Biochemist: The target is a lysozyme from Enterobacterales, possibly a single domain of it: VPVYEKAVRNKTLVPLTQQEFDALVSFAYNPGGRLNNVAAFINQSKISDAMTEIKRAITSGGKVMKGLINRRNYEVELYLNGNYR

The binder is a nanobody, numbered sequentially rather than by an antibody scheme, and starts as: ELQLVESGGGLVQAGGSLTVSCAASGFTISDYNMGWSRQAPGKERELVAGIYQDGDTFYADTVKGRFTISRDNAKNTLYLQMNSLKPEDTAMYYCARYDRDPDDIKKTTVYWGQGTQVTVSG

Predicted starting complex, target first:
């Protein structure tokens, strides 16, 4: 979706592979307010910290959501290893 | 023709302050993401601060709270105000313009200035 793609492009200062970009766009769809923090870690080459920040976005209305946990695990796996689906 | 010229570096005591400047020509700085990087001898260049086209800023954890990036669009000049300086801040400081192709996110070209030396003693 163009709006989430633009958000990722606007906040990252380093080259991204396609799998890395796709993972961040998926995260940007529902980031729990954390996109800027994740991008800041990526811009500093602190990839492990960026993945940890992604995995913290697992609540909706203050409740931990199993669906968000699964989504974040997928996004991290996609970013790091290129595992689509 | 694109040029980035840094100035304002020098020798400063630990705990002191210094502002470095980057005069840009050949383009309008508010049209691009801009940043400051530094390189100490024997180390890799590291990004320390950035300012996005929309005016949002980014800081590396090692300088957050001590450094402030800003730009003066009328003077086409980027600044880095450095406070509470430490010996580990000693480095060559480089101004950067980030070109990201809006249609190809893998194409990022970084244009660097010549650098200005900051040396923190004590």
């Amino acid at each position: 979706v163009p709006v989430y793609e633009k958000a990722v492009r606007n906040k990252t200062l380093v080259p991204l592979t396609q799998q890395e970009f796709d993972a961040l766009v998926s995260f940007a769809y529902n980031p729990g307010g954390r996109l800027n923090n994740v991008a800041a870690f990526i811009n500093q080459s602190k990839i492990s910290d960026a993945m940890t920040e992604i995995k913290r976005a697992i609540t909706s209305g203050g409740k931990v959501m199993k669906g968000l946990i699964n989504r974040r695990n997928y996004e991290v796996e996609l970013y790091l290893n290129g595992n689509y689906r | 023709e694109l040029q980035l010229v840094e100035s304002g570096g020098g020798l400063v005591q630990a705990g002191g302050s210094l502002t470095v400047s980057c005069a840009a020509s050949g383009f309008t700085i508010s049209d691009y993401n801009m940043g400051w990087s530094r390189q100490a001898p024997g180390k890799e260049r590291e990004l320390v601060a950035g300012i996005y086209q929309d005016g949002d800023t980014f800081y590396a954890d090692t300088v957050k709270g001590r450094f402030t990036i800003s730009r003066d669009n009328a003077k086409n000049t980027l600044y880095l105000q450095m406070n509470s300086l430490k010996p580990e801040d000693t480095a060559m400081y480089y101004c950067a313009r980030y070109d990201r192709d809006p249609d190809d996110i893998k194409k990022t070209t970084v244009y660097w200035g010549q650098g200005t030396q900051v040396t923190v003693s004590g």

Where is the site?

Structural biologist: It spans the target's Thr12 to Thr17 loop and nearby helical residues, including Arg9, Lys11, Phe21 and Asn43. Every structure and effect here comes from computational prediction, not measurement.

Biochemist: Does swapping binder tyrosine 52 to glutamine and threonine 108 to leucine weaken binding?

Structural biologist: No, predicted binding looks unaffected, so the start remains the parent. In CDR2, Gln52 loses tyrosine's hydrogen bonds to the target's Lys11 backbone and Asn43. In CDR3, Leu108 reaches beyond target Pro15 to Leu13 and Val14. Loss and gain may cancel.

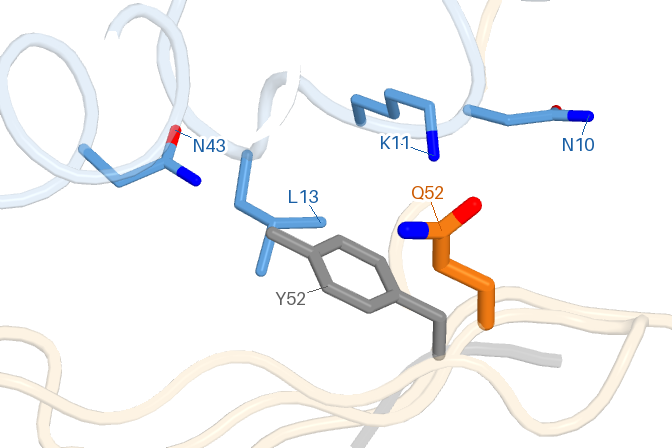
Tyrosine 52 (gray) to glutamine (orange), with target Asn10, Lys11, Leu13 and Asn43 (blue). These views use one predicted model apiece and draw its polar contacts as dashes; the description keeps to bonds found in a majority of the models.

Biochemist: What's the likely effect of proline 102 to glutamate with lysine 106 to leucine?

Structural biologist: A large predicted gain, making this CDR3 mutant the parent. Leu106 keeps lysine's contacts with target Thr17 and Gln18, adds Leu16 and Phe21, and pairs backbones with Leu16. Pro102 only grazes target Arg9, and Glu102 has no lasting partner. Nonpolar packing may explain the gain, though neither swap is isolated.

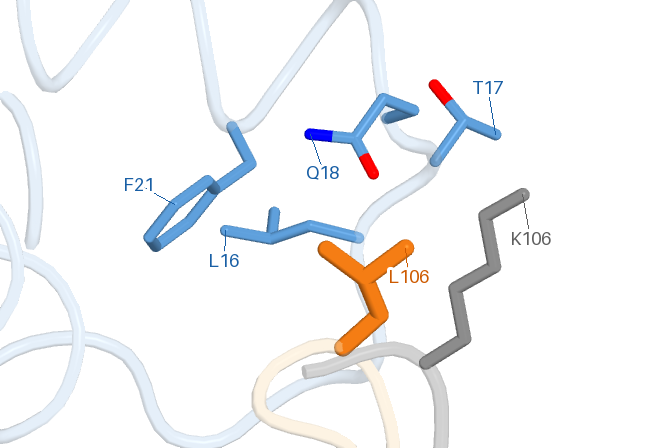
Lysine 106 to leucine, with target Leu16, Thr17, Gln18 and Phe21.

Biochemist: Would I regret ordering glutamate 102 to proline with threonine 108 to valine?

Structural biologist: No, modelled binding improves, and both swaps carry forward. Neither residue at binder position 102 holds the target. Val108 replaces threonine's hydroxyl with a methyl and touches target Leu13 and Val14 as well as Pro15, plausibly suiting that greasy stretch.

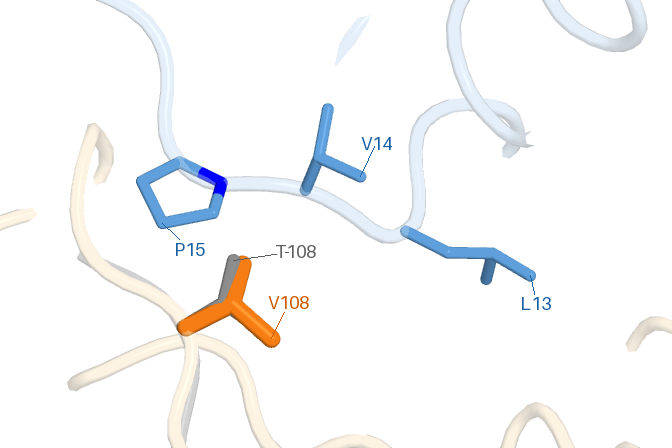
Threonine 108 to valine, with target Leu13, Val14 and Pro15.

Biochemist: Is asparagine 33 to serine with tyrosine 98 to glutamate a gain or a loss?

Structural biologist: Seemingly a large loss in predicted binding. In the parent, CDR1's Asn33 and CDR3's Tyr98 rest against target Leu13, and Asn33 bonds to the target's Asn10 backbone. The mutant cannot be placed reliably, so a penalty for charge beside leucine is only a guess.

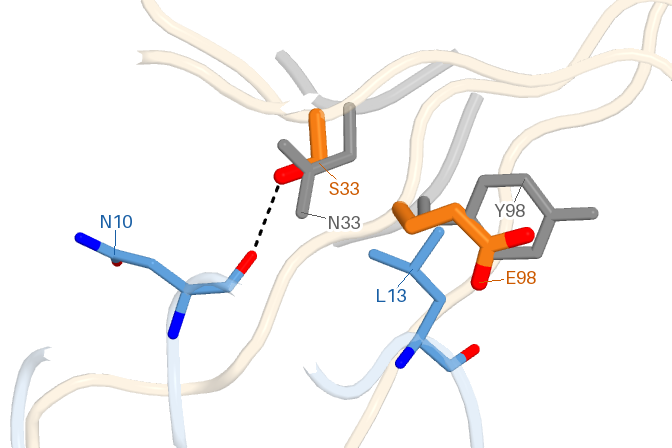
Asparagine 33 to serine and tyrosine 98 to glutamate, with target Asn10 and Leu13.

Biochemist: Does aspartate 56 to arginine with tyrosine 59 to lysine weaken binding?

Structural biologist: Yes, the prediction drops sharply. In CDR2, Arg56 puts positive charge beside target Lys11 where aspartate forms a salt bridge, and binder Asp54 loses its own bridge. Binder position 59 only brushes target Gln44 either way. Repulsion probably contributes.

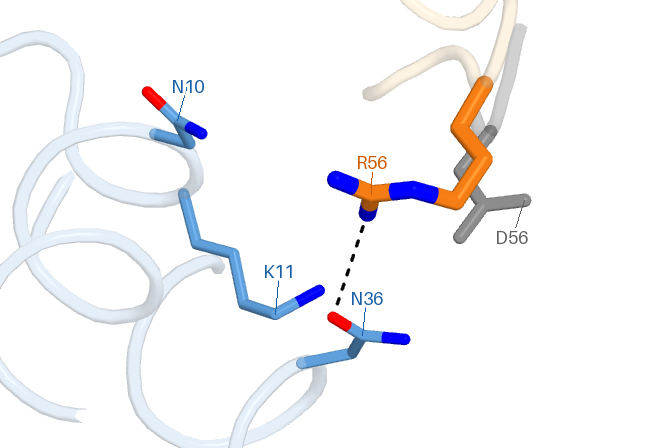
Aspartate 56 to arginine, with target Asn10, Lys11 and Asn36.

Biochemist: What should I expect from leucine 106 to serine with valine 108 to isoleucine?

Structural biologist: No real change in computed binding, so the parent stays. Small Ser106 gives up packing against target Thr17, Gln18 and Phe21, and Ile108 loses target Pro15. However, the backbone bond to target Leu16 passes from binder position 106 to Ile105, which may compensate.

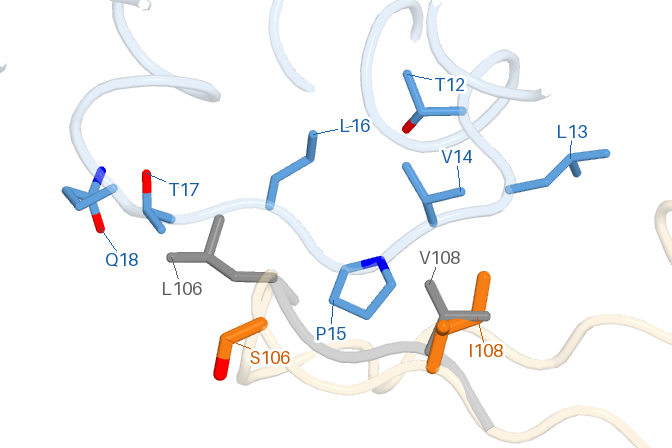
Leucine 106 to serine and valine 108 to isoleucine, with target Thr12 through Gln18.

Biochemist: Would I regret tyrosine 52 to histidine with tyrosine 59 to isoleucine?

Structural biologist: Probably; predicted binding gets worse. His52 bonds to the target's Asn10 backbone instead of its Lys11 backbone and Asn43, and leaves Leu13. Ile59 loses only a glancing touch on target Gln44. Histidine may be too short to span tyrosine's partners.

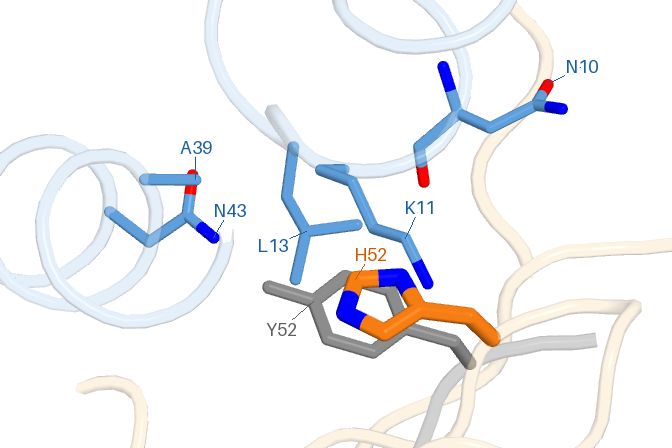
Tyrosine 52 to histidine, with target Asn10, Lys11, Leu13 and Asn43.

Biochemist: Gain or loss for arginine 100 to phenylalanine with leucine 106 to proline?

Structural biologist: A large modelled loss, and the binder shifts. CDR3's Arg100 hydrogen-bonds to the backbone of target Arg9 and Thr12, whereas Phe100 merely lies against target Arg9 and Phe21. Pro106, lacking an amide hydrogen, loses the bond to target Leu16. The salt bridges to target Lys11 also go, suggesting disruption beyond CDR3.

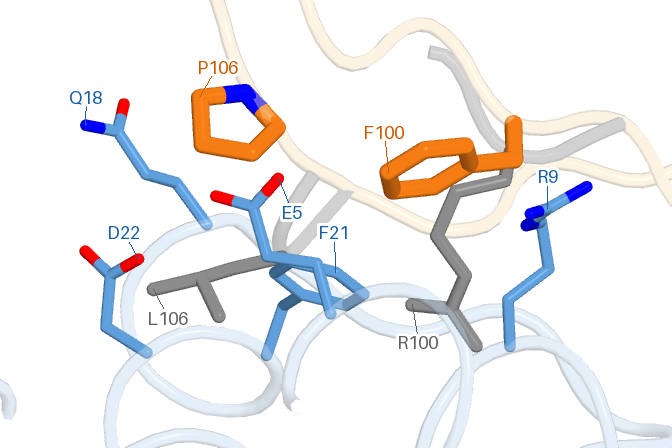
Arginine 100 to phenylalanine and leucine 106 to proline, with the parent overlaid on the new pose, near target Arg9, Gln18 and Phe21.

Biochemist: Does arginine 100 to glutamate with isoleucine 105 to aspartate weaken binding?

Structural biologist: Yes, it is predicted to. Glu100 trades arginine's hydrogen bonds for bonding to the target's Asn10 backbone. Asp105, like isoleucine, touches target Arg9 and Phe21, but brings negative charge near target Glu5. Either change could be costly.

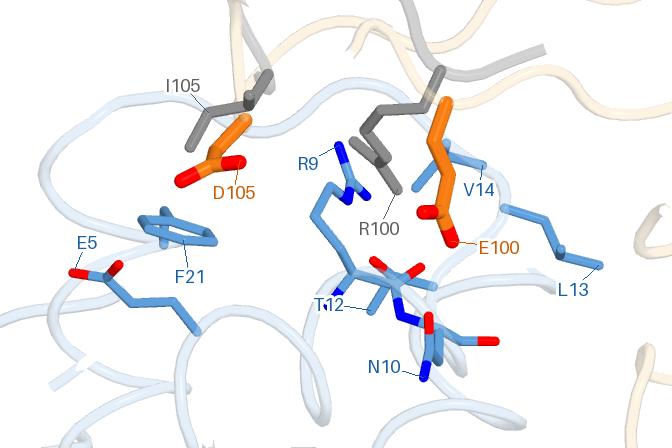
Arginine 100 to glutamate and isoleucine 105 to aspartate, with target Glu5, Arg9, Asn10, Thr12 and Phe21.

Biochemist: What's the likely effect of tyrosine 52 to leucine with arginine 100 to asparagine?

Structural biologist: A loss in computed binding. Leu52 still touches target Lys11, but its side chain cannot hydrogen-bond. Asn100 bonds to target Asn10 instead of Arg9 and Thr12. Both shorter residues appear to loosen the hold on the target's backbone.

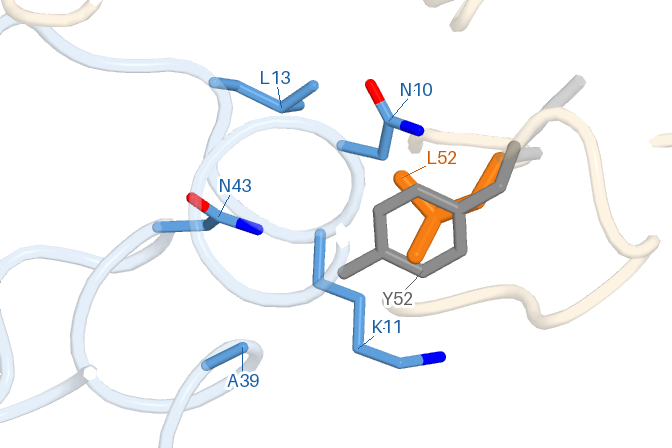
Tyrosine 52 to leucine, with target Asn10, Lys11, Leu13 and Asn43.

Biochemist: Is arginine 100 to leucine with leucine 106 to tryptophan an order I'd regret?

Structural biologist: Probably; expected binding is much worse. Leucine cannot reproduce arginine's bonds to target Arg9 and Thr12, and tryptophan might crowd target Thr17, Gln18 and Phe21. No dependable arrangement emerges for this mutant, so its contacts cannot settle the cause.

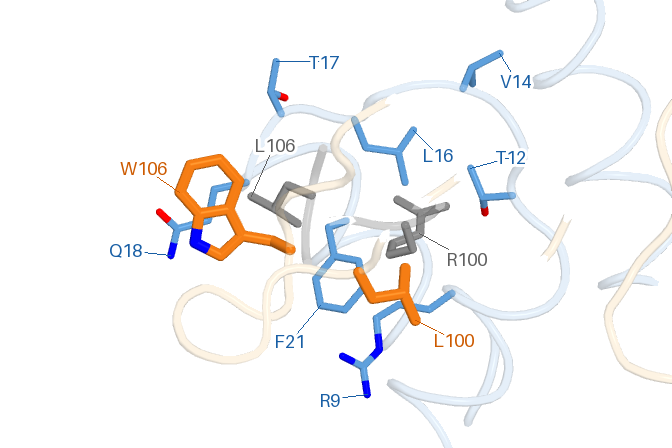
Arginine 100 to leucine and leucine 106 to tryptophan, with target Arg9, Thr12, Leu16 and Phe21.

Biochemist: In your view, is tyrosine 52 to phenylalanine with tyrosine 59 to phenylalanine a gain or a loss?

Structural biologist: A large predicted loss. Phe52 stays against target Lys11 and Leu13 but, without the hydroxyl, bonds to neither Lys11 nor Asn43. Binder Asn33 also loses its bond to target Asn10, while Phe59 still skims target Gln44. The hydroxyl may matter, though the glutamine mutant tolerates losing those bonds in another background.

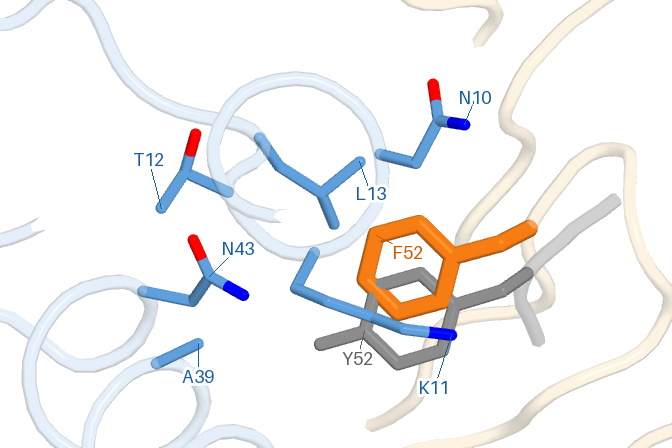
Tyrosine 52 to phenylalanine, with target Asn10, Lys11, Leu13 and Asn43.

Biochemist: Does tyrosine 98 to arginine with isoleucine 105 to tyrosine weaken binding?

Structural biologist: Yes, modelled binding falls steeply. Arg98 bonds to the backbone of target Leu13 in place of tyrosine's packing. Tyr105 keeps target Arg9 and Phe21 and adds a bond to Gln18. These new bonds apparently cannot offset the lost ring contact and the hydrogen bonds that binder Asn33 and Asp56 give up.

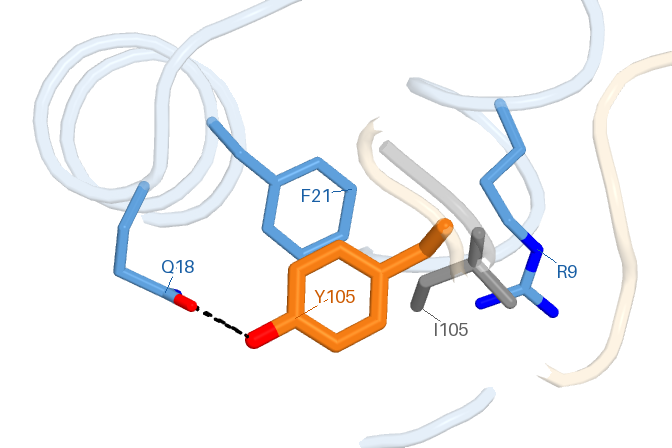
Isoleucine 105 to tyrosine, with target Arg9, Gln18 and Phe21.

Biochemist: What's likely with tyrosine 52 to phenylalanine and aspartate 56 to glutamate?

Structural biologist: A large drop in predicted binding. Phe52 again lacks tyrosine's hydrogen bonds. The longer Glu56 keeps the salt bridge to target Lys11 but loses the bond to target Asn36, and binder Asp54 loses its bridge. Both Phe52 mutants fare badly, which casts suspicion on that swap without isolating it.

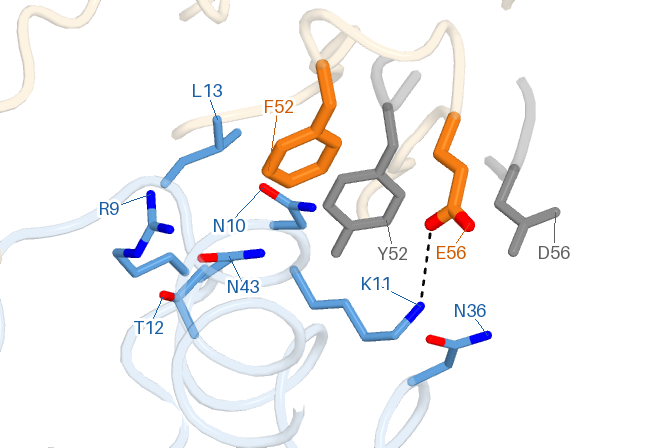
Tyrosine 52 to phenylalanine and aspartate 56 to glutamate, with target Lys11, Leu13, Asn36 and Asn43.

Biochemist: Would I regret ordering phenylalanine 58 to asparagine with tyrosine 98 to methionine?

Structural biologist: Probably; computed binding is far poorer. The parent's Phe58, in CDR2, covers target Leu13, Ala40 and Asn43, and Tyr98 meets that same leucine. Removing both rings may strip its nonpolar cover, but the mutant's placement is too uncertain to tell.

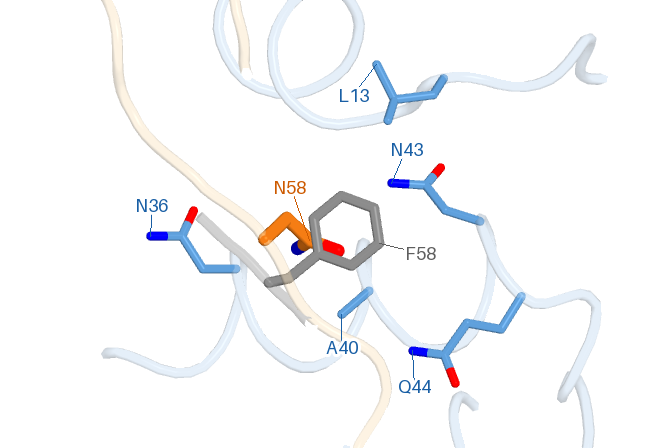
Phenylalanine 58 to asparagine, with target Leu13, Ala40 and Asn43.

Biochemist: Is aspartate 54 to leucine with leucine 106 to valine a gain or a loss?

Structural biologist: Seemingly a heavy loss in modelled binding. In CDR2, Leu54 forfeits the salt bridge to target Lys11 and finds no stable replacement. Val106 keeps target Thr17 but loses Gln18, Phe21 and the Leu16 backbone bond. Unlike in the serine mutant, binder Ile105 does not take that bond over, so both swaps may hurt.

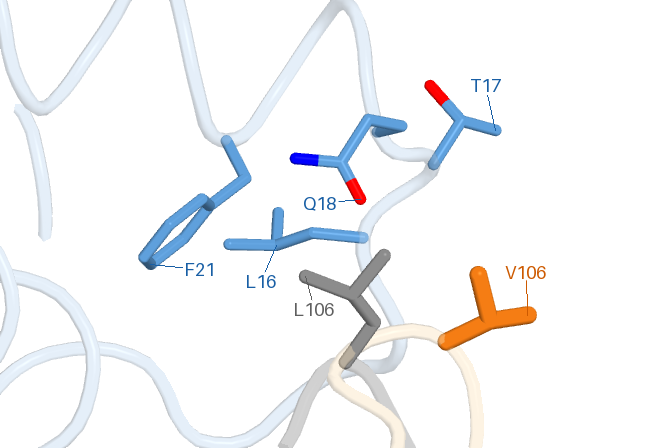
Leucine 106 to valine, with target Leu16, Thr17, Gln18 and Phe21.

Biochemist: Does aspartate 56 to isoleucine with leucine 106 to histidine weaken binding?

Structural biologist: No, it strengthens predicted binding, and both swaps are kept. Ile56 leans on target Asn36, giving up aspartate's hydrogen bond there and its bridge to target Lys11. His106 touches target Thr17 and bonds to the Leu16 backbone. Binder Ile105 now pairs backbones with target Leu16 and trades target Arg9 for Gln18. A closer hold on this loop may outweigh the lost bridge.

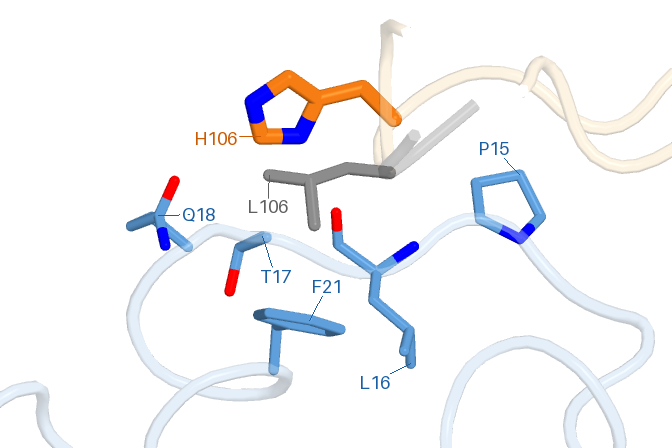
Leucine 106 to histidine, with target Pro15 through Gln18 and Phe21.

Biochemist: Which design is best overall?

Structural biologist: That mutant, predicted with a confident interface to bind far better than the start. It carries aspartate 56 to isoleucine, lysine 106 to histidine and threonine 108 to valine: ELQLVESGGGLVQAGGSLTVSCAASGFTISDYNMGWSRQAPGKERELVAGIYQDGITFYADTVKGRFTISRDNAKNTLYLQMNSLKPEDTAMYYCARYDRDPDDIHKVTVYWGQGTQVTVSG

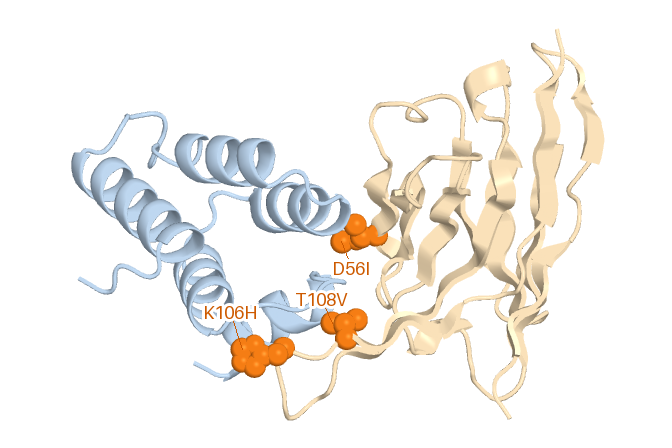
The whole final complex, target pale blue and binder pale orange, with side chains that differ from the start as orange spheres.

Biochemist: So what does this target want from a binder?

Structural biologist: The predictions favor hydrogen bonds to its backbone and nonpolar cover around its Leu13, though paired swaps leave individual roles inferred. On the binder, that means Arg100 and Tyr52 bonding along the target's Arg9 to Val14 stretch, helped by Asn33. Binder Phe58 and Tyr98 supply rings against target Leu13, with a modest aliphatic residue such as Val108 alongside. Binder Asp54 answers the charge of target Lys11, while binder position 56 need not be acidic. Binder position 106 accepts varied side chains, apparently provided it or Ile105 bonds to the target's Leu16 backbone.

The predictions disfavor positive charge near target Lys11, negative charge near target Glu5, removing the rings around target Leu13, and giving up binder Arg100 or the hydroxyl of binder Tyr52.